A tyrosine on the surface of alpha-ribazole phosphatase from Methanothrix sits where the first and third helices of an 86-residue minibinder meet the enzyme. It belongs to a largely helical site that mixes hydrophobic and charged side chains.

Target sequence: MLKSRGITEEEIISAAMELYFPHPGVETRERAEAVFRREMNLALSDPNLALLIYAALLLEVEGERRNLPNLKPSDYENDLTCLIADEVIGLSIAKYVGGYKGLFDYVRYDKAKPGILSRLGPFLDDALAGLIGGVSANMYTRAATNPGSGN

Starting binder sequence: SGFLNMAAALLNFLVDEADEAIEKFNADPGHSKAARKRMRKLVRKFRKLQKAAAEGIANAQNEEDEQFIDFNLDQMAITLKKMQKQ

Computed backbone of the complex, before any changes:
Amino acid sequence: MLKSRGITEEEIISAAMELYFPHPGVETRERAEAVFRREMNLALSDPNLALLIYAALLLEVEGERRNLPNLKPSDYENDLTCLIADEVIGLSIAKYVGGYKGLFDYVRYDKAKPGILSRLGPFLDDALAGLIGGVSANMYTRAATNPGSGN
Amino acid sequence: SGFLNMAAALLNFLVDEADEAIEKFNADPGHSKAARKRMRKLVRKFRKLQKAAAEGIANAQNEEDEQFIDFNLDQMAITLKKMQKQ
Repeated sequence: MLKSRGITEEEIISAAMELYFPHPGVETRERAEAVFRREMNLALSDPNLALLIYAALLLEVEGERRNLPNLKPSDYENDLTCLIADEVIGLSIAKYVGGYKGLFDYVRYDKAKPGILSRLGPFLDDALAGLIGGVSANMYTRAATNPGSGN
Repeated sequence: SGFLNMAAALLNFLVDEADEAIEKFNADPGHSKAARKRMRKLVRKFRKLQKAAAEGIANAQNEEDEQFIDFNLDQMAITLKKMQKQ
């Protein structure tokens, strides 16, 4: 599904590494990439997370078609101030994956929009920022408790 | 109290981010009258949520109180993201 939108695992990892910071167990980018990939694949094996991301994708597709219920095409194009569904989805993904610690990184990534995040619409932007935030939190937590296992 | 420690840390983080967003917004003279009005509304909402969350953390006694704090922190994060997009 995400591949049909031009979104690859490598692009997600690349975006995550742009705001990664050295931390016990992930002192190098190479180790951070390895730990992040493992944690991301573990999280994505959960059908509930996959469905939340899929819901965001469907909303993104419908938004591109200007086919969202109760939202005028002109508001979608020019003023999404009243739209919060995308933030609720992104926030929920971050907390589901990484708990409250995931919310810190969700805010960081959505603010900076590194890599692919700057090229996405409002729903996928928030959903992937949530995924990256939650997985990053798990990466830091996992690395701190198992500093020698960077694979 | 593990929850309360994390909630307090998240509250402080969100407040710091909101203060930065407000400073950046106010430093830019190019904002329209409509954008300034939207930003003022968002800031008022954020500060109400901040007060509710801070009072909740200070007075929490049970799981229902923690759910109230959680709700306010979620709303703060959402409001902050809208402030950052102005």

None of these binders has been made or assayed, so structures and outcomes alike are predictions. Binder helix 1 runs from that tyrosine, target Y100, past target F104 to K111, while helix 3 runs from it toward target E87 and the nearby loop. Each trial mutates the incumbent, the best binder so far.

Trial 1 makes Q61K in a binder loop, where the glutamine has no lasting contact with the target. Predicted binding remains comparable. The lysine finds no partner either, and the starting design stays the incumbent.

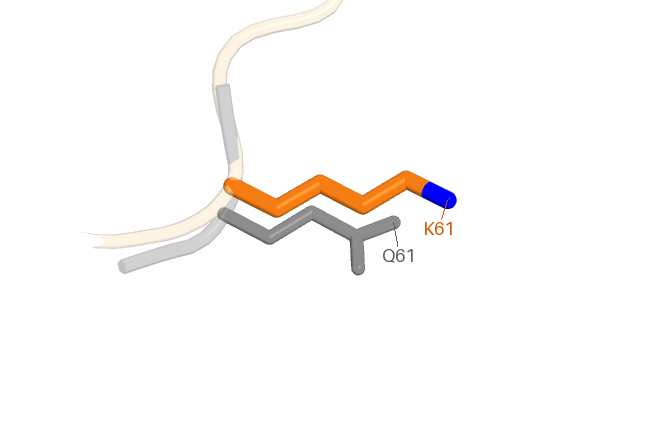
Q61K, with the old side chain gray and the new one orange; target residues, blue in close-ups, are too distant to appear here. Here and below, any dashes link polar atoms that lie close in one sampled model; a bond that most other predictions lack is treated as absent in the text.

Trial 2 makes K81H in helix 3. The lysine lies against target E87, Y106 and D110 and forms salt bridges to D110 and D126. With K81H in place, the binder is predicted to underperform the incumbent. The variant cannot be placed reliably on the target, so its contacts offer no explanation.

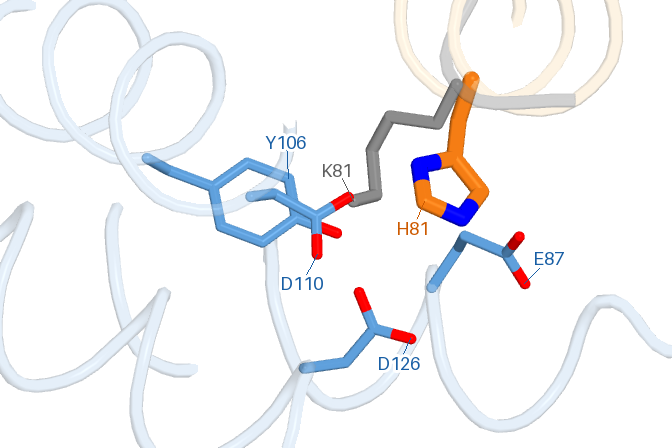
K81H with target E87, Y106, D110 and D126.

Trial 3, K82S, replaces a helix 3 lysine that rests on target T81 and I84 and hydrogen-bonds to the target backbone at L80, T81 and L83. Here the mutation keeps modelled binding steady. Serine only grazes the site, but binder K85 picks up the bond to target L83, which may compensate.

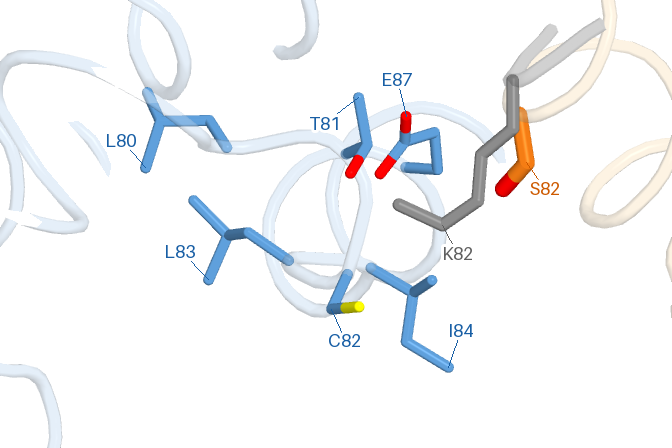
K82S with target residues L80 through I84 and E87.

Trial 4, D74E, lengthens a helix 3 aspartate that touches target L91 and pairs with target K95. Under D74E, computed affinity holds steady. Glutamate keeps both interactions, suggesting that either acid can serve.

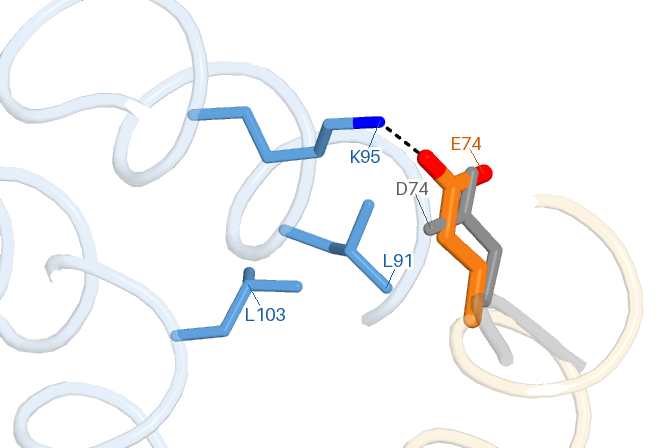
D74E with target L91, K95 and L103.

Trial 5 makes K81L, replacing the lysine that bridges to target D110 and D126. Following K81L, predicted binding is enhanced, and this variant becomes the incumbent. Leucine keeps the packing against target E87, Y106 and D110 and adds V107, while binder K85 takes over the salt bridge to D126. A nonpolar side chain probably suits the tyrosine and valine, and avoids the cost of stripping water from a charge.

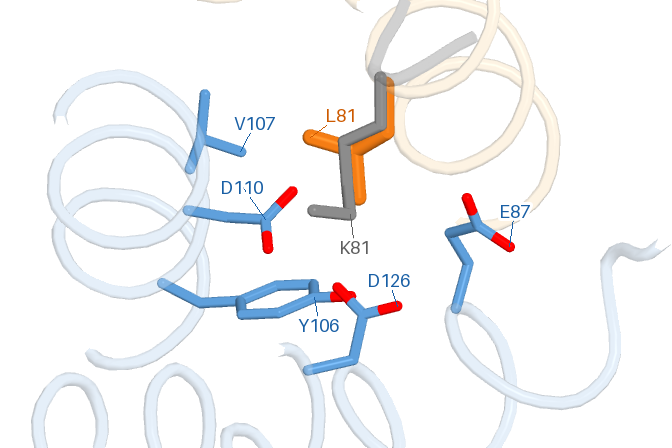
K81L with target E87, Y106, V107, D110 and D126.

Trial 6, A77V, enlarges a helix 3 alanine that scarcely reaches target L91. Modelled binding improves, and A77V is carried forward with K81L. Valine sits against target L91 and Y106, its extra methyl groups apparently filling hydrophobic space that alanine leaves empty.

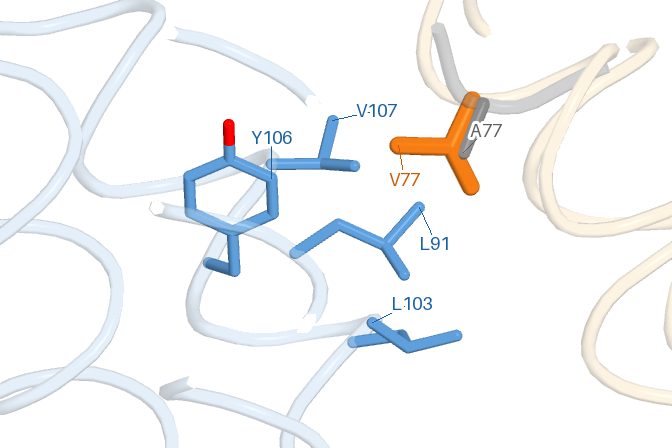
A77V with target L91, L103, Y106 and V107.

Trial 7 makes L80F in binder helix 3, where the leucine just brushes target V107. With L80F in place, the binder is expected to underperform the incumbent. The ring does pack against V107, but binder K82 loses a salt bridge to target D79. Whether that accounts for the decline is unclear.

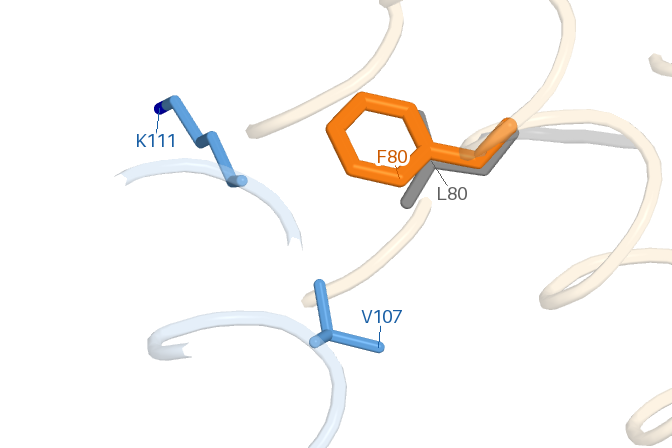
Binder L80F with target V107 and K111.

Trial 8, L10M, changes a helix 1 leucine nestled against target Y100, L103 and F104. Here the mutation lowers predicted binding. Methionine reaches the same residues, although binder D70 no longer packs against Y100. The more flexible chain may cost more to hold in place.

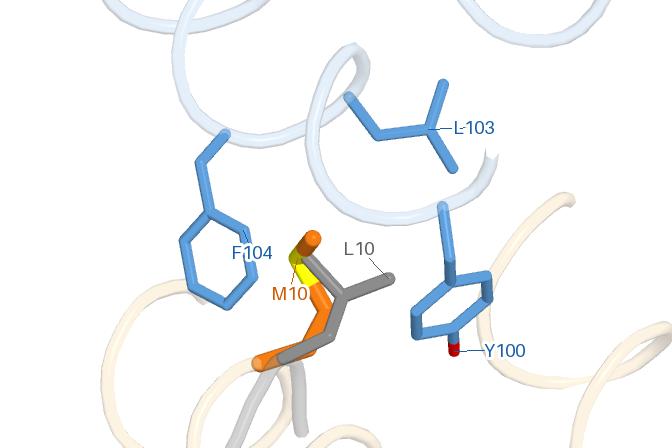
L10M with target Y100, L103 and F104.

Trial 9 combines L73M+L81N in helix 3. Binder L73 touches target Y100, and L81 lies against target E87, Y106 and D110. Under this pair, computed affinity goes down. Methionine keeps its tyrosine contact, while asparagine hydrogen-bonds to D110 but leaves Y106. Binder D70 also loses target Y100, and V77 loses target L91. Poorer packing is a plausible cause, though neither mutation is tested alone.

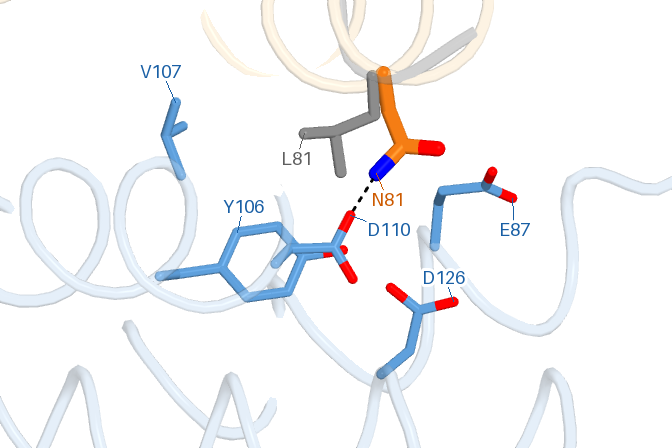
L81N with target E87, Y106, V107, D110 and D126.

Trial 10, V77F, replaces the valine seated against target L91 and Y106. Following V77F, predicted binding is reduced. The ring also reaches target L103 and V107, but binder M6 loses target F104 and binder L81 loses target D110. The space seems to suit a medium side chain, with a larger one disturbing the fit elsewhere.

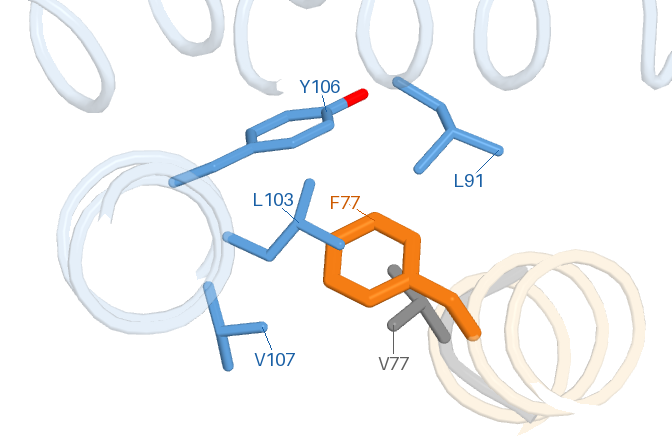
V77F with target L91, L103, Y106 and V107.

Trial 11 combines D70K+Q75M in helix 3. The aspartate pairs with target K95 and both touches and hydrogen-bonds to target Y100, whereas the glutamine has no regular partner. Modelled binding improves, and both mutations join the incumbent. K70 rests on Y100 without the salt bridge, and M75 makes no lasting contact. Binder D74 gains a hydrogen bond to Y100, while binder F13 and V77 reach target R108 and V107, respectively. These adjustments may explain the gain, which cannot be assigned to either mutation.

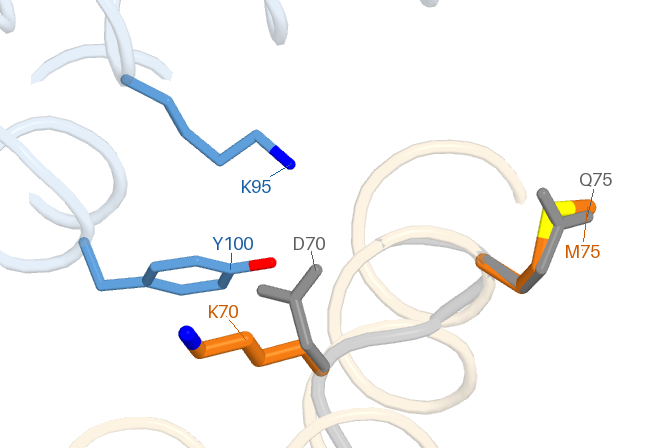
D70K+Q75M with target K95 and Y100.

Trial 12, E17Q, neutralizes a helix 1 glutamate paired with target K111. With E17Q in place, the binder is predicted to match the incumbent. Glutamine hydrogen-bonds to the same lysine, apparently an adequate substitute for the salt bridge.

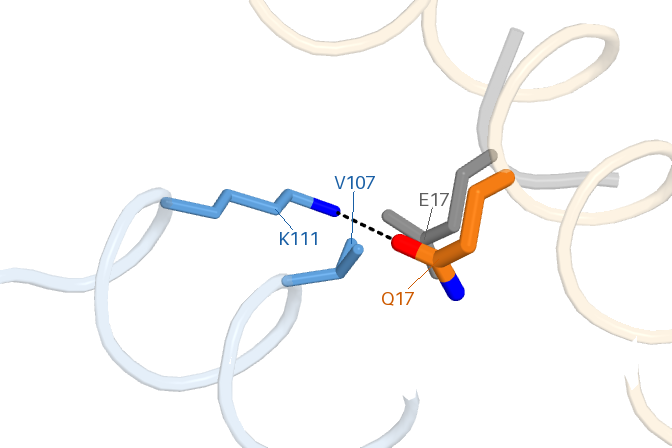
E17Q with target V107 and K111.

Trial 13 makes A9K in helix 1, where alanine skims target F104. Here the mutation keeps computed binding steady. Lysine makes equally little contact, as might be expected at the rim of an interface.

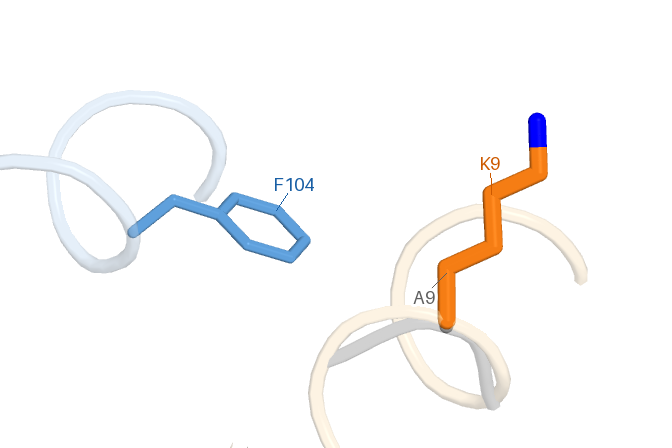
A9K with target F104.

Trial 14 combines K70W+D74M. Both original residues touch target Y100, and the aspartate also hydrogen-bonds to it, contacts target L91 and pairs with target K95. Under this pair, predicted affinity goes down sharply. Tryptophan spreads over target K95, Y100 and L103, but methionine retains only L91. Losing the aspartate's polar bonds is a likely cause, although the bulky ring may contribute.

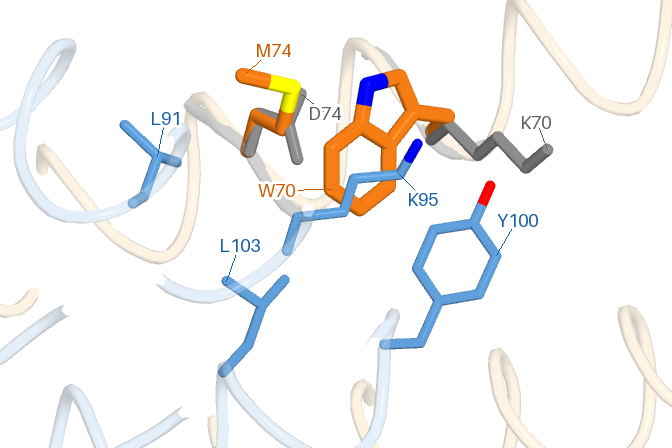
K70W+D74M with target L91, K95, Y100 and L103.

Trial 15, A9L, returns to the binder alanine at the edge of target F104. Following A9L, modelled binding is essentially unaltered. Leucine, like lysine, hardly meets the ring, so this position seems to offer little extra packing.

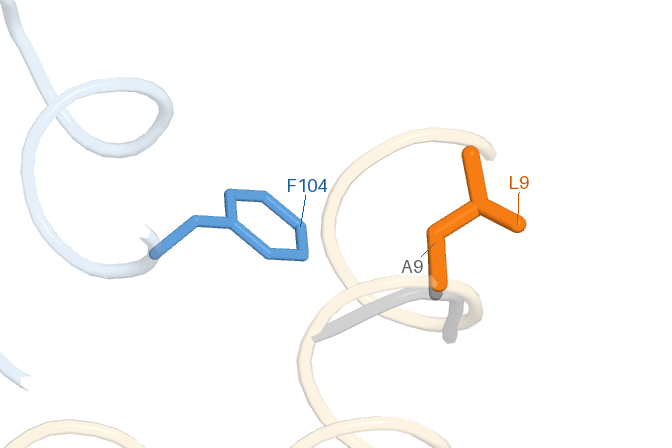
A9L with target F104.

Trial 16 combines E20D+R38L. The helix 1 glutamate pairs with target K111, and the helix 2 arginine leans on target T81. Predicted binding remains comparable. Aspartate preserves the salt bridge, leucine shifts to target L80, and binder L42 takes up T81, in what looks like an even exchange.

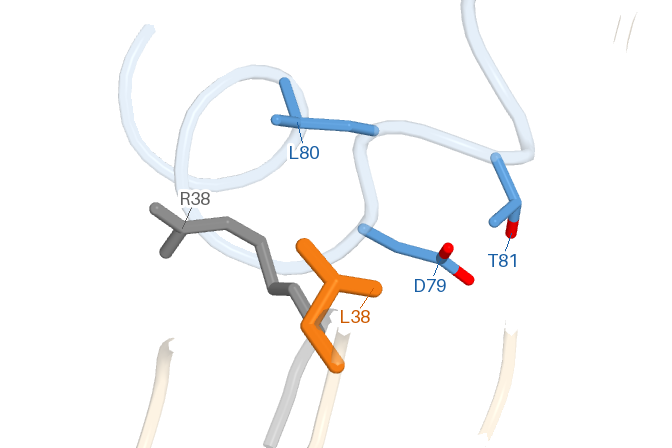
R38L with target D79, L80 and T81.

Trial 17, E17V, again replaces a glutamate paired with target K111. With E17V in place, the binder is expected to underperform the incumbent. Valine makes only glancing contact with target V107 and K111. Since glutamine is tolerated, the position probably needs a polar partner for the lysine more than a negative charge.

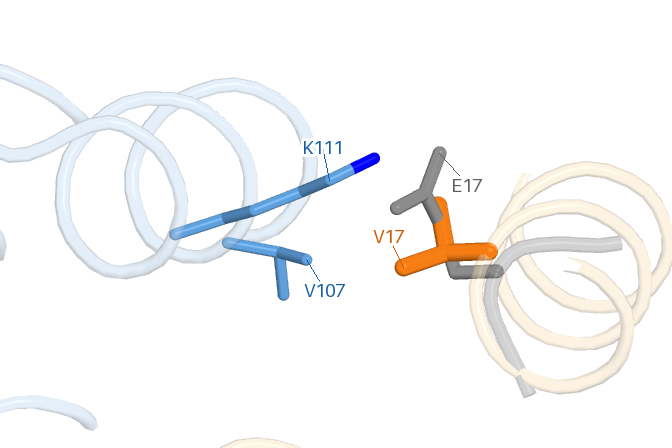
E17V with target V107 and K111.

Trial 18 combines F13L+L81H. The helix 1 phenylalanine covers target F104, V107 and R108, and the helix 3 leucine meets target E87, Y106, V107 and D110. Here the pair greatly lowers predicted binding. L13 retains only F104, and H81 hydrogen-bonds to D110 but leaves V107. Withdrawing from that valine at both positions may be costly, though their shares cannot be separated.

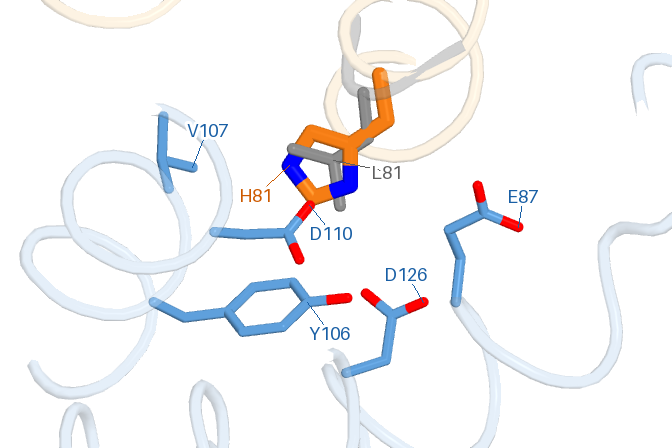
L81H with target E87, Y106, V107, D110 and D126.

Trial 19, K82N, replaces a lysine that now bonds to the backbone of target L80 and L83, touches target I84 and pairs with target E87. Under K82N, computed affinity holds steady. Asparagine makes little contact, but binder K85 again bonds to the L83 backbone, perhaps compensating as it does for serine.

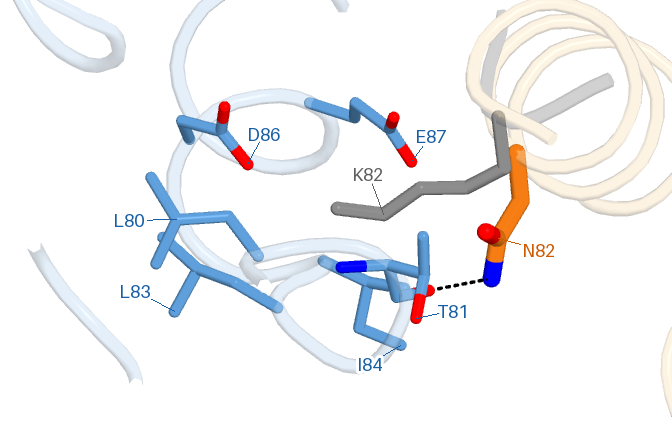
K82N with target L80, T81, L83, I84, D86 and E87.

The best design overall is the incumbent from trial 11, D70K+Q75M+A77V+K81L. It is predicted to bind far better than the start, and its interface is modelled with confidence.

Final binder sequence: SGFLNMAAALLNFLVDEADEAIEKFNADPGHSKAARKRMRKLVRKFRKLQKAAAEGIANAQNEEDEQFIKFNLDMMVITLLKMQKQ

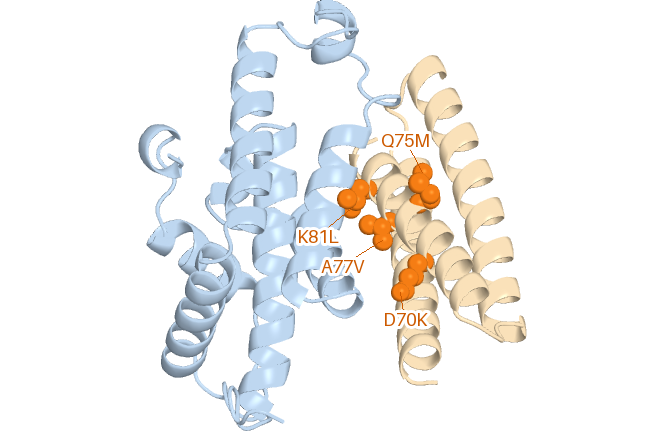
The final complex, with the target pale blue, the binder pale orange and the side chains of D70K+Q75M+A77V+K81L as orange spheres.

The predictions favor a binder with closely fitted hydrophobic side chains at the centre of the site. On helix 3, valine at 77 meets target L91, Y106 and V107, and leucine at 81 lies against Y106 and V107. On helix 1, leucine at 10 covers target L103 and F104, and phenylalanine at 13 spans F104, V107 and R108.

Around that centre, they favor an acid at binder position 74 for target K95 and Y100, and glutamate or glutamine at 17 for target K111. Binder K70 and M75 are supported only as a pair, while positions 9, 20, 38, 61 and 82 tolerate the substitutions tried.

The predictions argue against phenylalanine at binder position 77 or 80, methionine at 10, valine at 17 and polar residues at 81. They weigh most heavily against K70W+D74M and F13L+L81H. A side chain that reaches more of this target is not necessarily favored, so each mutation is best judged with the rest of the interface in view.